# Antibody Fv design against a Burkholderiales DUF302 protein

The starting design was an antibody Fv that sat against a loop and neighbouring strands of a DUF302 domain-containing protein from Burkholderiales. All structures here, and all gains, losses and ties, were computed rather than measured.

Target sequence: MSADSKEGTHDNGVVTVASTQGALATADKLEALIRARGLTLFARIDFSGDAARAGLAMPPSQLLVFGNPQAGTPLMQAVPTAALDLPLKVLAWEDADGRAWLSYNAPDYLRARHGLDAGFMKPLSGVVALVEAALKAS

Starting design: VH: EVKLQESGAELVKPGASVKLSCKASGYTFTDYAIDWVKQRPGQGLEWIGNIDPGNGNTNYNEKFKNKATLTVDTSSSTAYMQLSSLTSDDSAVYYCARSPAYSKPRIHNVMEFWGQGTSVTVSS VL: DIVMTQSQKFMSTSVGDRVSITCKASQNVGWSVSWYQQKPGKSPKPLIYWISIRLTGVPDRFTGSRSGTDFTLTISNVQSEDLADYFCEQSYRGKYTFGAGTKLELK

Backbone model:
């Protein structure tokens, strides 16, 4: 597979944007924002920490899994298999050069993949606003 | 299929300039950088520099910044390298290669696809 | 400027052997190290990027590893088709530097 590293959306539905901070600091800010907005943080998975525990190395990589059951349950009632891609999630990670990025599944991609009505765009788009807030200077 | 097609061999006089071309196909030209690499006969590889067709930014090896000028024509998906003030030390094969643009995450940070090389011979 | 040093210019081996080609970076280069193979009359071909990840079609007898700023390409069970020049390369922050190369020869 050729390297396809660009800010924005890839053909595979992954949106990637540059972060203004390192991956750990970005993940901490995302967690704080999730909690401040009354969302549930279901999981924070530390892939690079897990790798280190197994005696392997990789750059920092943390996945935050978050949501609101009131918003997510109607999606899964409409299309039960949408649960494969829910709750929403965002990845804070560092590339081979140590530059930090945020990645998430594009709302349009998720909607099309699961055949969801256009009315579900609002609940699927919650990750976009969260990412934009995390990139702002405070 | 990704393909980089380089221009033909050049025989040039000392002090002259030459402009080499690298025509890209099989991918979105503005999504990747184009790198240029020098190899003299029996010698190793020297990176000259790269250009990002998406924003026009160039990066040069300091050794070559007064020797090479990198440009692109996005309408023809073609990258160019002009070599100036040629001497016998400039006689080499010159490759173009595609790499990830620096402005994007460095996931596959390798020159994955290479042109066939252009031979430049500088003789009086 | 980041220097990539391959201290061995030539290595002699036999079919079936295991060889290790080494490369030292002059500073931290993150994970931005690749290995290239070049056969006579051909363009270079990448084998490994991100220190240890093989490109598609590269046999698993080629492995890459790191210890600090020292990088190693190991070829197990060397085949006659592996006769080539091998170059390490760093691409840290979008600037590239090649090692001088190591030529692998049969005894």
């Amino acid at each position: 597979m050729s390297a396809d590293s660009k800010e924005g959306t890839h053909d595979n539905g992954v949106v990637t944007v540059a972060s203004t901070q390192g991956a750990l600091a970005t993940a901490d800010k995302l967690e704080a924002l999730i909690r401040a907005r009354g969302l549930t943080l279901f999981a924070r998975i530390d892939f690079s920490g897990d790798a280190a525990r197994a005696g392997l190395a990789m750059p920092p990589s943390q996945l935050l899994v978050f949501g609101n059951p009131q918003a997510g349950t109607p999606l899964m009632q409409a299309v039960p298999t949408a649960a494969l891609d829910l709750p929403l999630k965002v990845l804070a990670w560092e590339d081979a050069d140590g530059r930090a990025w945020l990645s998430y599944n594009a709302p349009d991609y998720l909607r099309a993949r699961h055949g969801l009505d256009a009315g579900f765009m609002k609940p699927l788009s919650g990750v976009v606003a969260l990412v934009e807030a995390a990139l702002k200077a405070s | 299929e990704v393909k980089l097609q380089e221009s033909g061999a050049e025989l040039v006089k000392p002090g002259a300039s030459v402009k080499l071309s690298c025509k890209a196909s099989g991918y979105t030209f503005t999504d990747y950088a184009i790198d240029w690499v020098k190899q003299r006969p029996g010698q190793g590889l020297e990176w000259i520099g790269n250009i990002d067709p998406g924003n026009g930014n160039t990066n040069y090896n300091e050794k070559f910044k007064n020797k090479a000028t990198l440009t692109v024509d996005t309408s023809s998906s073609t990258a160019y390298m002009q070599l100036s003030s040629l001497t016998s030390d400039d006689s080499a094969v010159y490759y173009c290669a595609r790499s990830p643009a620096y402005s994007k995450p460095r996931i596959h940070n390798v020159m994955e696809f290479w042109g066939q090389g252009t031979s430049v011979t500088v003789s009086s | 400027d980041i220097v990539m040093t391959q201290s061995q210019k030539f290595m002699s081996t036999s079919v079936g052997d295991r060889v290790s080609i080494t490369c030292k970076a002059s500073q931290n280069v993150g994970w931005s190290v690749s290995w290239y193979q070049q056969k006579p009359g051909k363009s270079p071909k990448p084998l490994i990027y991100w220190i240890s990840i093989r490109l598609t079609g590269v046999p698993d007898r080629f492995t890459g590893s790191r210890s600090g700023t020292d990088f190693t390409l190991t070829i197990s069970n060397v085949q006659s088709e592996d006769l080539a020049d091998y170059f390490c390369e760093q691409s840290y922050r979008g600037k590239y530097t090649f090692g001088a190369g190591t030529k692998l020869e049969l005894k």

H: and L: mark the binder's heavy and light chains, numbered sequentially; unprefixed residues are the target's. CDR-H3 ran along Trp93, Asp95, Ala96, Asp97, Arg99 and Trp101. L:Trp31 and L:Trp50 lay against Pro59 and Ala96, while L:Ser32, L:Tyr92 and L:Arg93 met Asp97.

Candidate 1. Modelling H:N109P suggested better binding than the start. In CDR-H3, asparagine had only grazed Ala96, whereas proline packed against it. The pose shifted, and H:Arg106 stopped packing on Asp97. The nonpolar ring plausibly suited alanine's methyl group and stiffened the loop. This became the current lead.

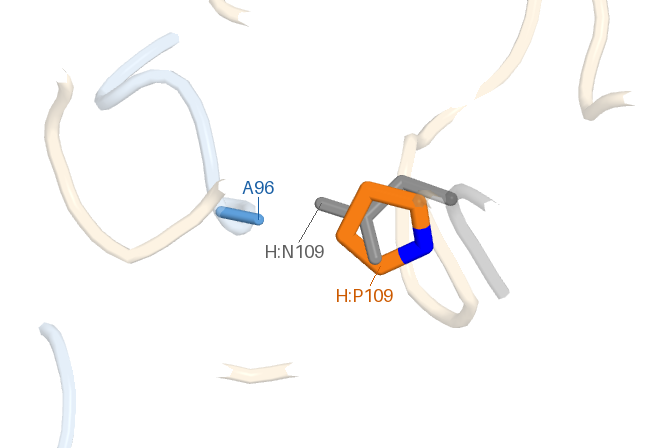
H:N109P beside Ala96, with the old side chain gray, the new one orange and target residues blue. These views use one predicted model apiece and draw its polar contacts as dashes; the text counts only contacts that most of the models share.

Candidate 2. With H:R106K and L:S91T, the predicted result was essentially no change in binding. Lysine kept arginine's backbone hydrogen bonds to Asp95 and Ala96 and its salt bridge to Asp97, as befits another long cation. In CDR-L3, threonine brushed Asp97 just as serine had. Neither change was kept.

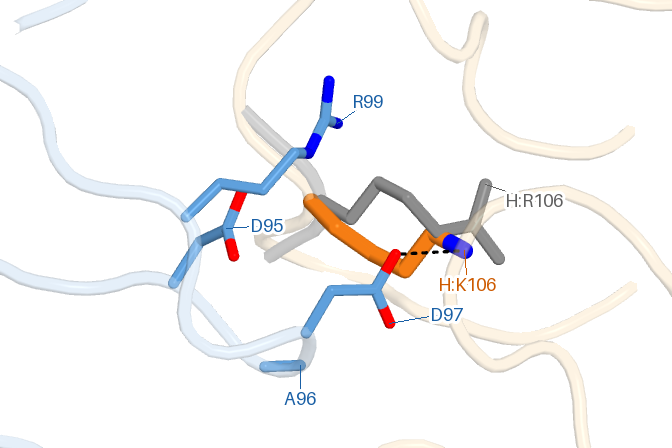
H:R106K with Asp95, Ala96, Asp97 and Arg99.

Candidate 3. For H:P109G, predicted binding went down sharply. Proline had rested on Ala96, but glycine yielded no reliable pose. Trading the most constrained residue for the most flexible probably loosened CDR-H3. Proline stayed.

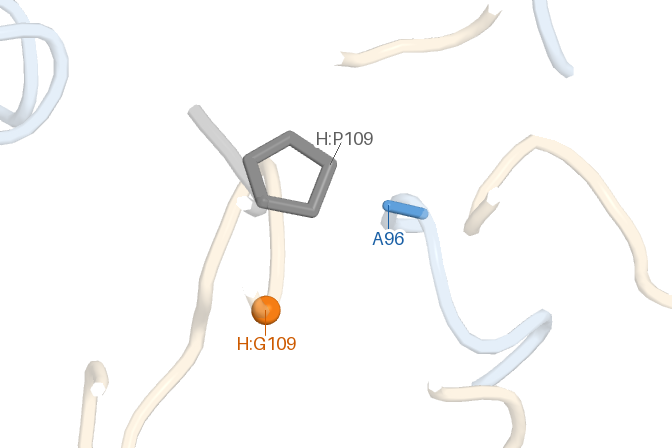
H:P109G beside Ala96.

Candidate 4. Predicted binding after H:R106N was about the same. Asparagine preserved both backbone hydrogen bonds and replaced the Asp97 salt bridge with a hydrogen bond, so a positive charge appeared dispensable here. The current lead kept arginine.

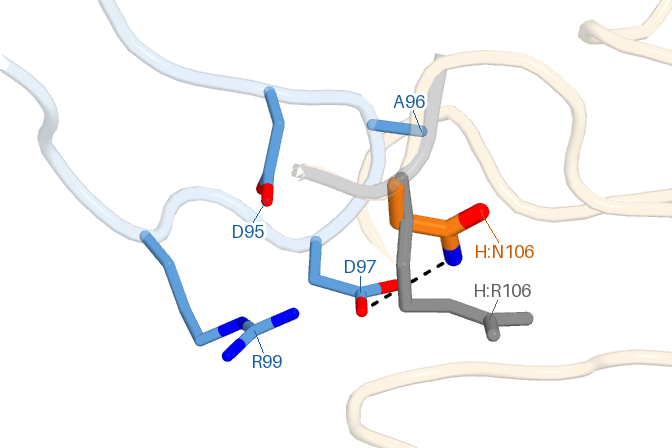
H:R106N with Asp95, Ala96, Asp97 and Arg99.

Candidate 5. With H:P109L and L:Y92W in place, binding was expected to fall far below the current lead's. The old residues had packed on Ala96 and Asp97 respectively, and the variant could not be placed with confidence. Lost loop rigidity or added bulk could have been responsible. Both changes were dropped.

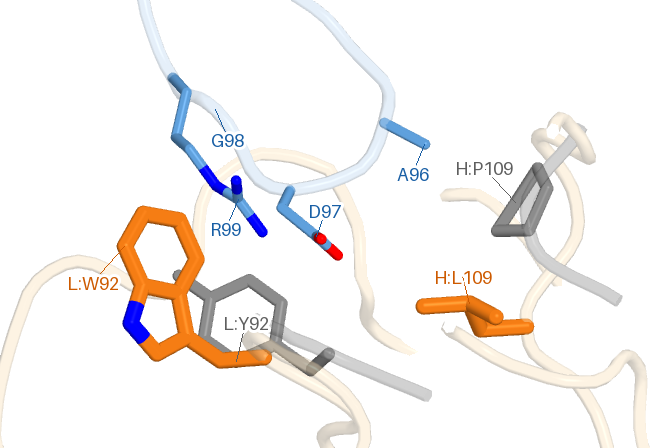
L:Y92W and H:P109L with Ala96, Asp97, Gly98 and Arg99.

Candidate 6. H:Y102K made predicted binding deteriorate. This CDR-H3 position kept its backbone hydrogen bond to Arg99 but no longer packed against it, and the pose moved. An aromatic ring can lie against arginine, whereas lysine brings a like charge, which may explain the loss. Tyrosine stayed.

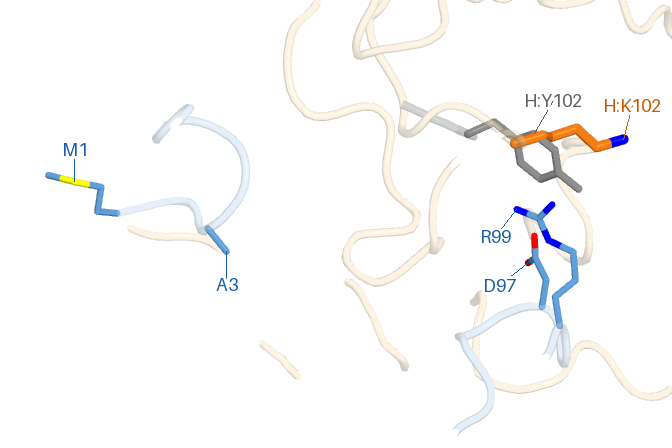
H:Y102K with Met1, Ala3, Asp97 and Arg99.

Candidate 7. Modelling H:K104R with H:H108R suggested better binding. Within CDR-H3, H:Arg104 retained lysine's backbone hydrogen bond to Arg99 and added packing on Lys6, perhaps through its broader, flat tip. H:Arg106 again packed on Asp97. Position H:108 had no lasting target contact before or after, though an indirect contribution remained possible. Both changes entered the current lead.

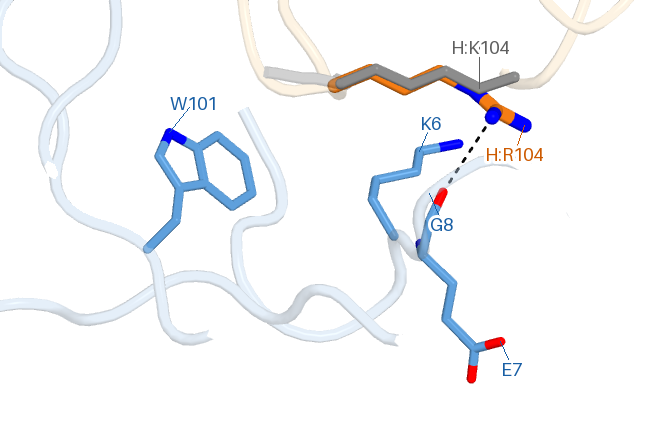
H:K104R with Lys6, Glu7, Gly8 and Trp101.

Candidate 8. When the binder took on H:M111L and L:S32A, the computed result was improved binding. In CDR-L1, serine had hydrogen-bonded to Asp97 and the Ala96 backbone, while alanine merely skimmed both. Neither residue at H:111 in CDR-H3 engaged the target steadily. The contacts did not explain the gain. The pair was carried forward.

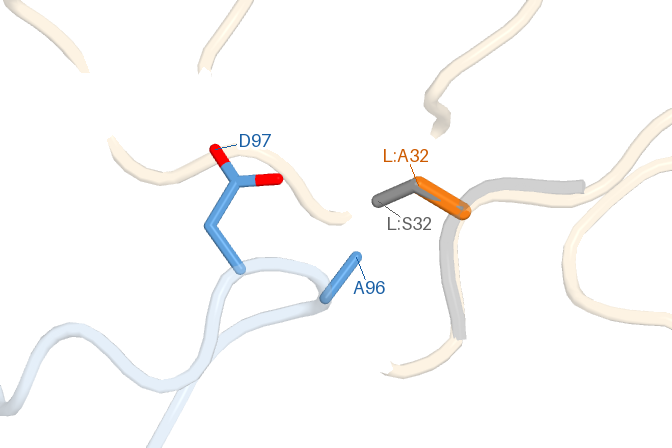
L:S32A beside Ala96 and Asp97.

Candidate 9. For H:P109V with L:Y92S, predicted binding dropped steeply. Valine still packed on Ala96, but the small serine hardly reached Asp97, where tyrosine had packed. L:Trp31 also lost its backbone hydrogen bond to Ala96, and L:Arg93 its packing on Asp97. The light chain's hold seemed to slacken, through either change or both. Neither was kept.

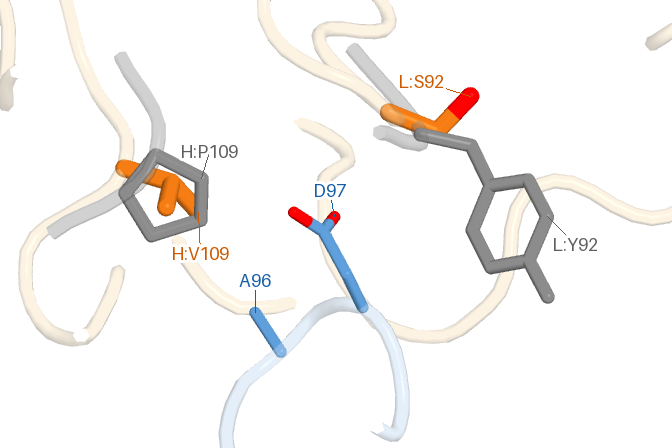
H:P109V and L:Y92S with Ala96 and Asp97.

Candidate 10. Predicted binding after H:P109A and L:Y92R was much weaker. Packing on Ala96 and Asp97 dwindled to glancing contact, the pose shifted, and L:Arg93 stopped packing on Asp97. The new arginine formed no salt bridge, suggesting that a nearby opposite charge could not make up for the two lost rings. The current lead stood.

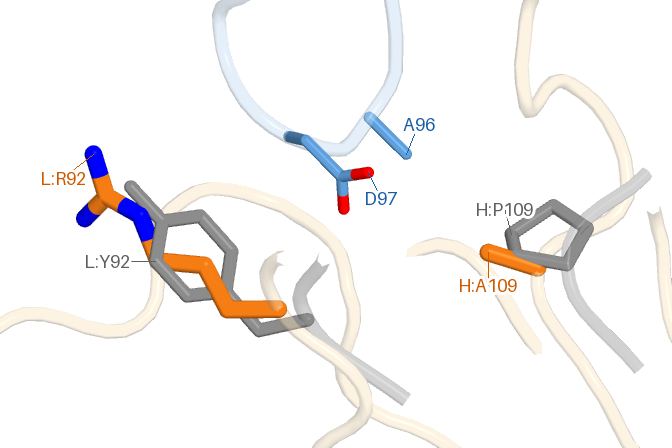
L:Y92R and H:P109A with Ala96 and Asp97.

Candidate 11. Once L:A32H and L:Y92K were introduced, binding was expected to decrease greatly. Alanine had lightly touched Ala96 and Asp97, and tyrosine had packed on Asp97; the variant had no dependable pose. Histidine may have crowded the target loop, or lysine may have replaced the ring poorly. Both were discarded.

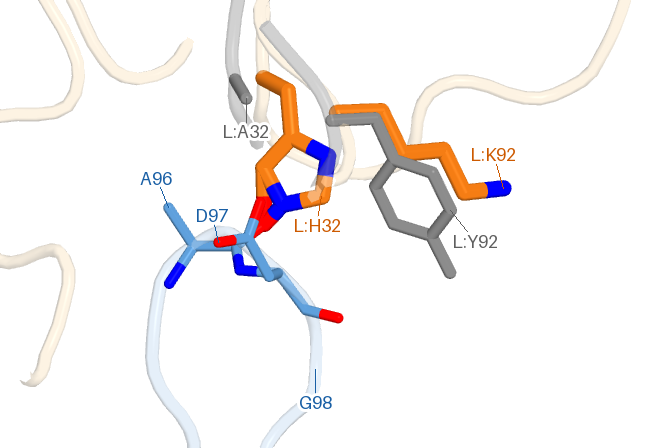
L:A32H and L:Y92K with Ala96, Asp97 and Gly98.

Candidate 12. Relative to the current lead, L:W31F worsened predicted binding. In CDR-L1, phenylalanine still packed on Ala57, Met58, Pro59 and Ala96 and kept the backbone hydrogen bond to Ala96. The contacts thus offered no explanation, although the smaller ring may have covered this nonpolar patch less fully. Tryptophan stayed.

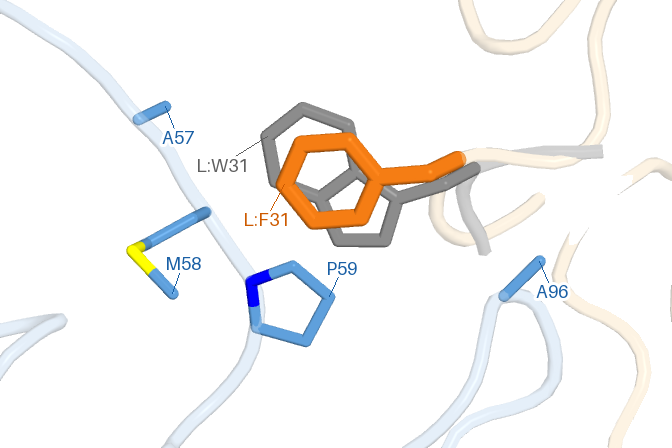
L:W31F with Ala57, Met58, Pro59 and Ala96.

Candidate 13. Modelling L:A32S with L:L55A suggested poorer binding. Serine turned alanine's faint contact with Asp97 back into a hydrogen bond, but H:Arg106 lost its packing there. Position L:55 in CDR-L2 made no consistent target contact either way, though leucine might have supported the Fv internally. Neither change was adopted.

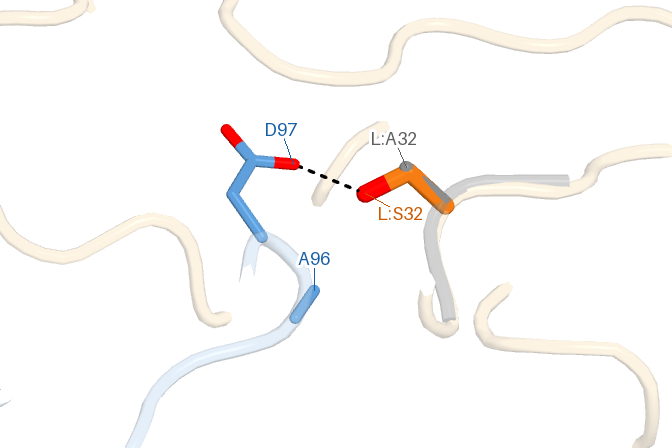
L:A32S beside Ala96 and Asp97.

Candidate 14. With H:R106P, the predicted result was a large loss of binding. Arginine had made backbone hydrogen bonds to Asp95 and Ala96 and a salt bridge to Asp97; proline gave no trustworthy pose. Since asparagine had been tolerated, proline's missing backbone NH and restricted geometry were likelier causes than the lost charge. Arginine stayed.

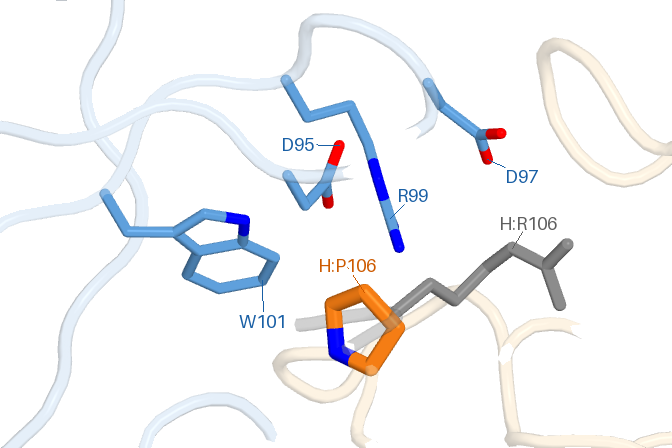
H:R106P with Asp95, Asp97, Arg99 and Trp101.

Candidate 15. For H:Y102R with H:R104A, predicted binding went down. Both positions kept their backbone hydrogen bonds to Arg99, but H:102 lost its packing there. This echoed candidate 6, where a cation also replaced the ring, although shortening H:104 may have contributed. Both changes were set aside.

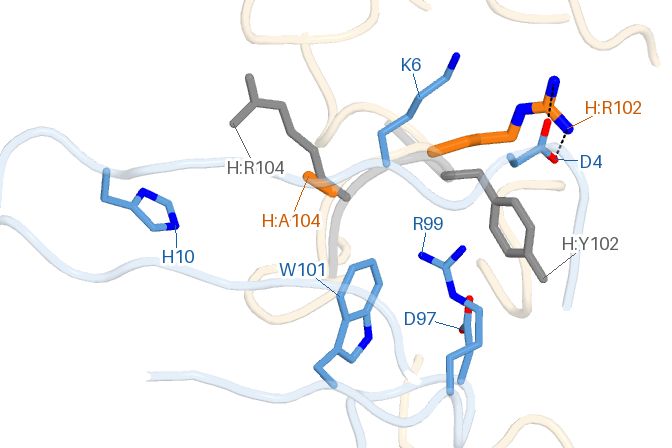
H:R104A and H:Y102R with Asp4, Lys6, His10, Asp97, Arg99 and Trp101.

Candidate 16. Predicted binding after H:Y102F and L:G30K was stronger. Phenylalanine preserved the packing and backbone hydrogen bond with Arg99, so tyrosine's hydroxyl seemed unnecessary. In CDR-L1, glycine had only brushed Ala96, while lysine packed on Asp97, where its charge was plausibly welcome. L:Arg93 came near the like-charged Arg99. The gain could not be assigned to either change alone, and both were kept.

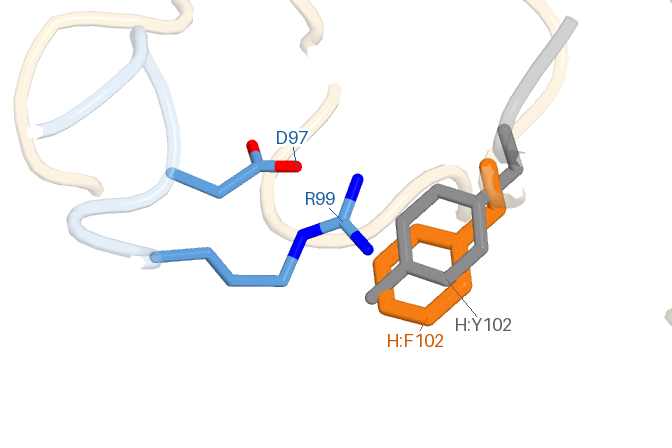
H:Y102F with Asp97 and Arg99.

Candidate 16 was the best design overall, with a confidently modelled interface and predicted binding far better than the start's. It carried H:Y102F, H:K104R, H:H108R, H:N109P, H:M111L, L:G30K and L:S32A.

Final design: VH: EVKLQESGAELVKPGASVKLSCKASGYTFTDYAIDWVKQRPGQGLEWIGNIDPGNGNTNYNEKFKNKATLTVDTSSSTAYMQLSSLTSDDSAVYYCARSPAFSRPRIRPVLEFWGQGTSVTVSS VL: DIVMTQSQKFMSTSVGDRVSITCKASQNVKWAVSWYQQKPGKSPKPLIYWISIRLTGVPDRFTGSRSGTDFTLTISNVQSEDLADYFCEQSYRGKYTFGAGTKLELK

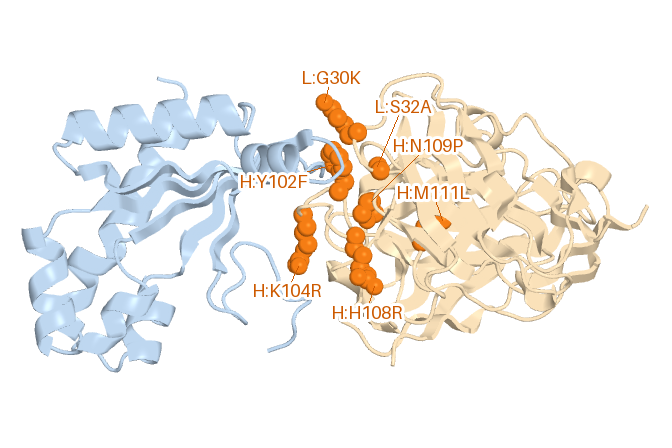
The whole final complex, with the target pale blue, the binder pale orange and side chains that differ from the start as orange spheres.

The predictions favored a binder that held the stretch from Asp95 to Arg99 through backbone hydrogen bonds from H:102, H:104, H:106, L:31 and L:93, surrounded by rings. Proline at H:109 against Ala96 and tryptophan at L:31 against Met58, Pro59 and Ala96 had the most direct support, along with an aromatic at H:102 against Arg99. H:106 accepted arginine, lysine or asparagine beside Asp97. Tyrosine at L:92, alanine at L:32, lysine at L:30 and arginine at H:104 belonged to the favored designs but were never varied alone. H:Pro105 and H:Ile107 on Trp93, and L:Trp50 on Pro59, supplied nonpolar packing that went untested.

The predictions argued against proline at H:106, a cation at H:102, a smaller ring at L:31 and replacing H:Pro109. Every candidate that replaced L:Tyr92 also fared much worse, always alongside another change. Extra hydrogen bonds or positive charge near Asp97 did not reliably improve predicted binding.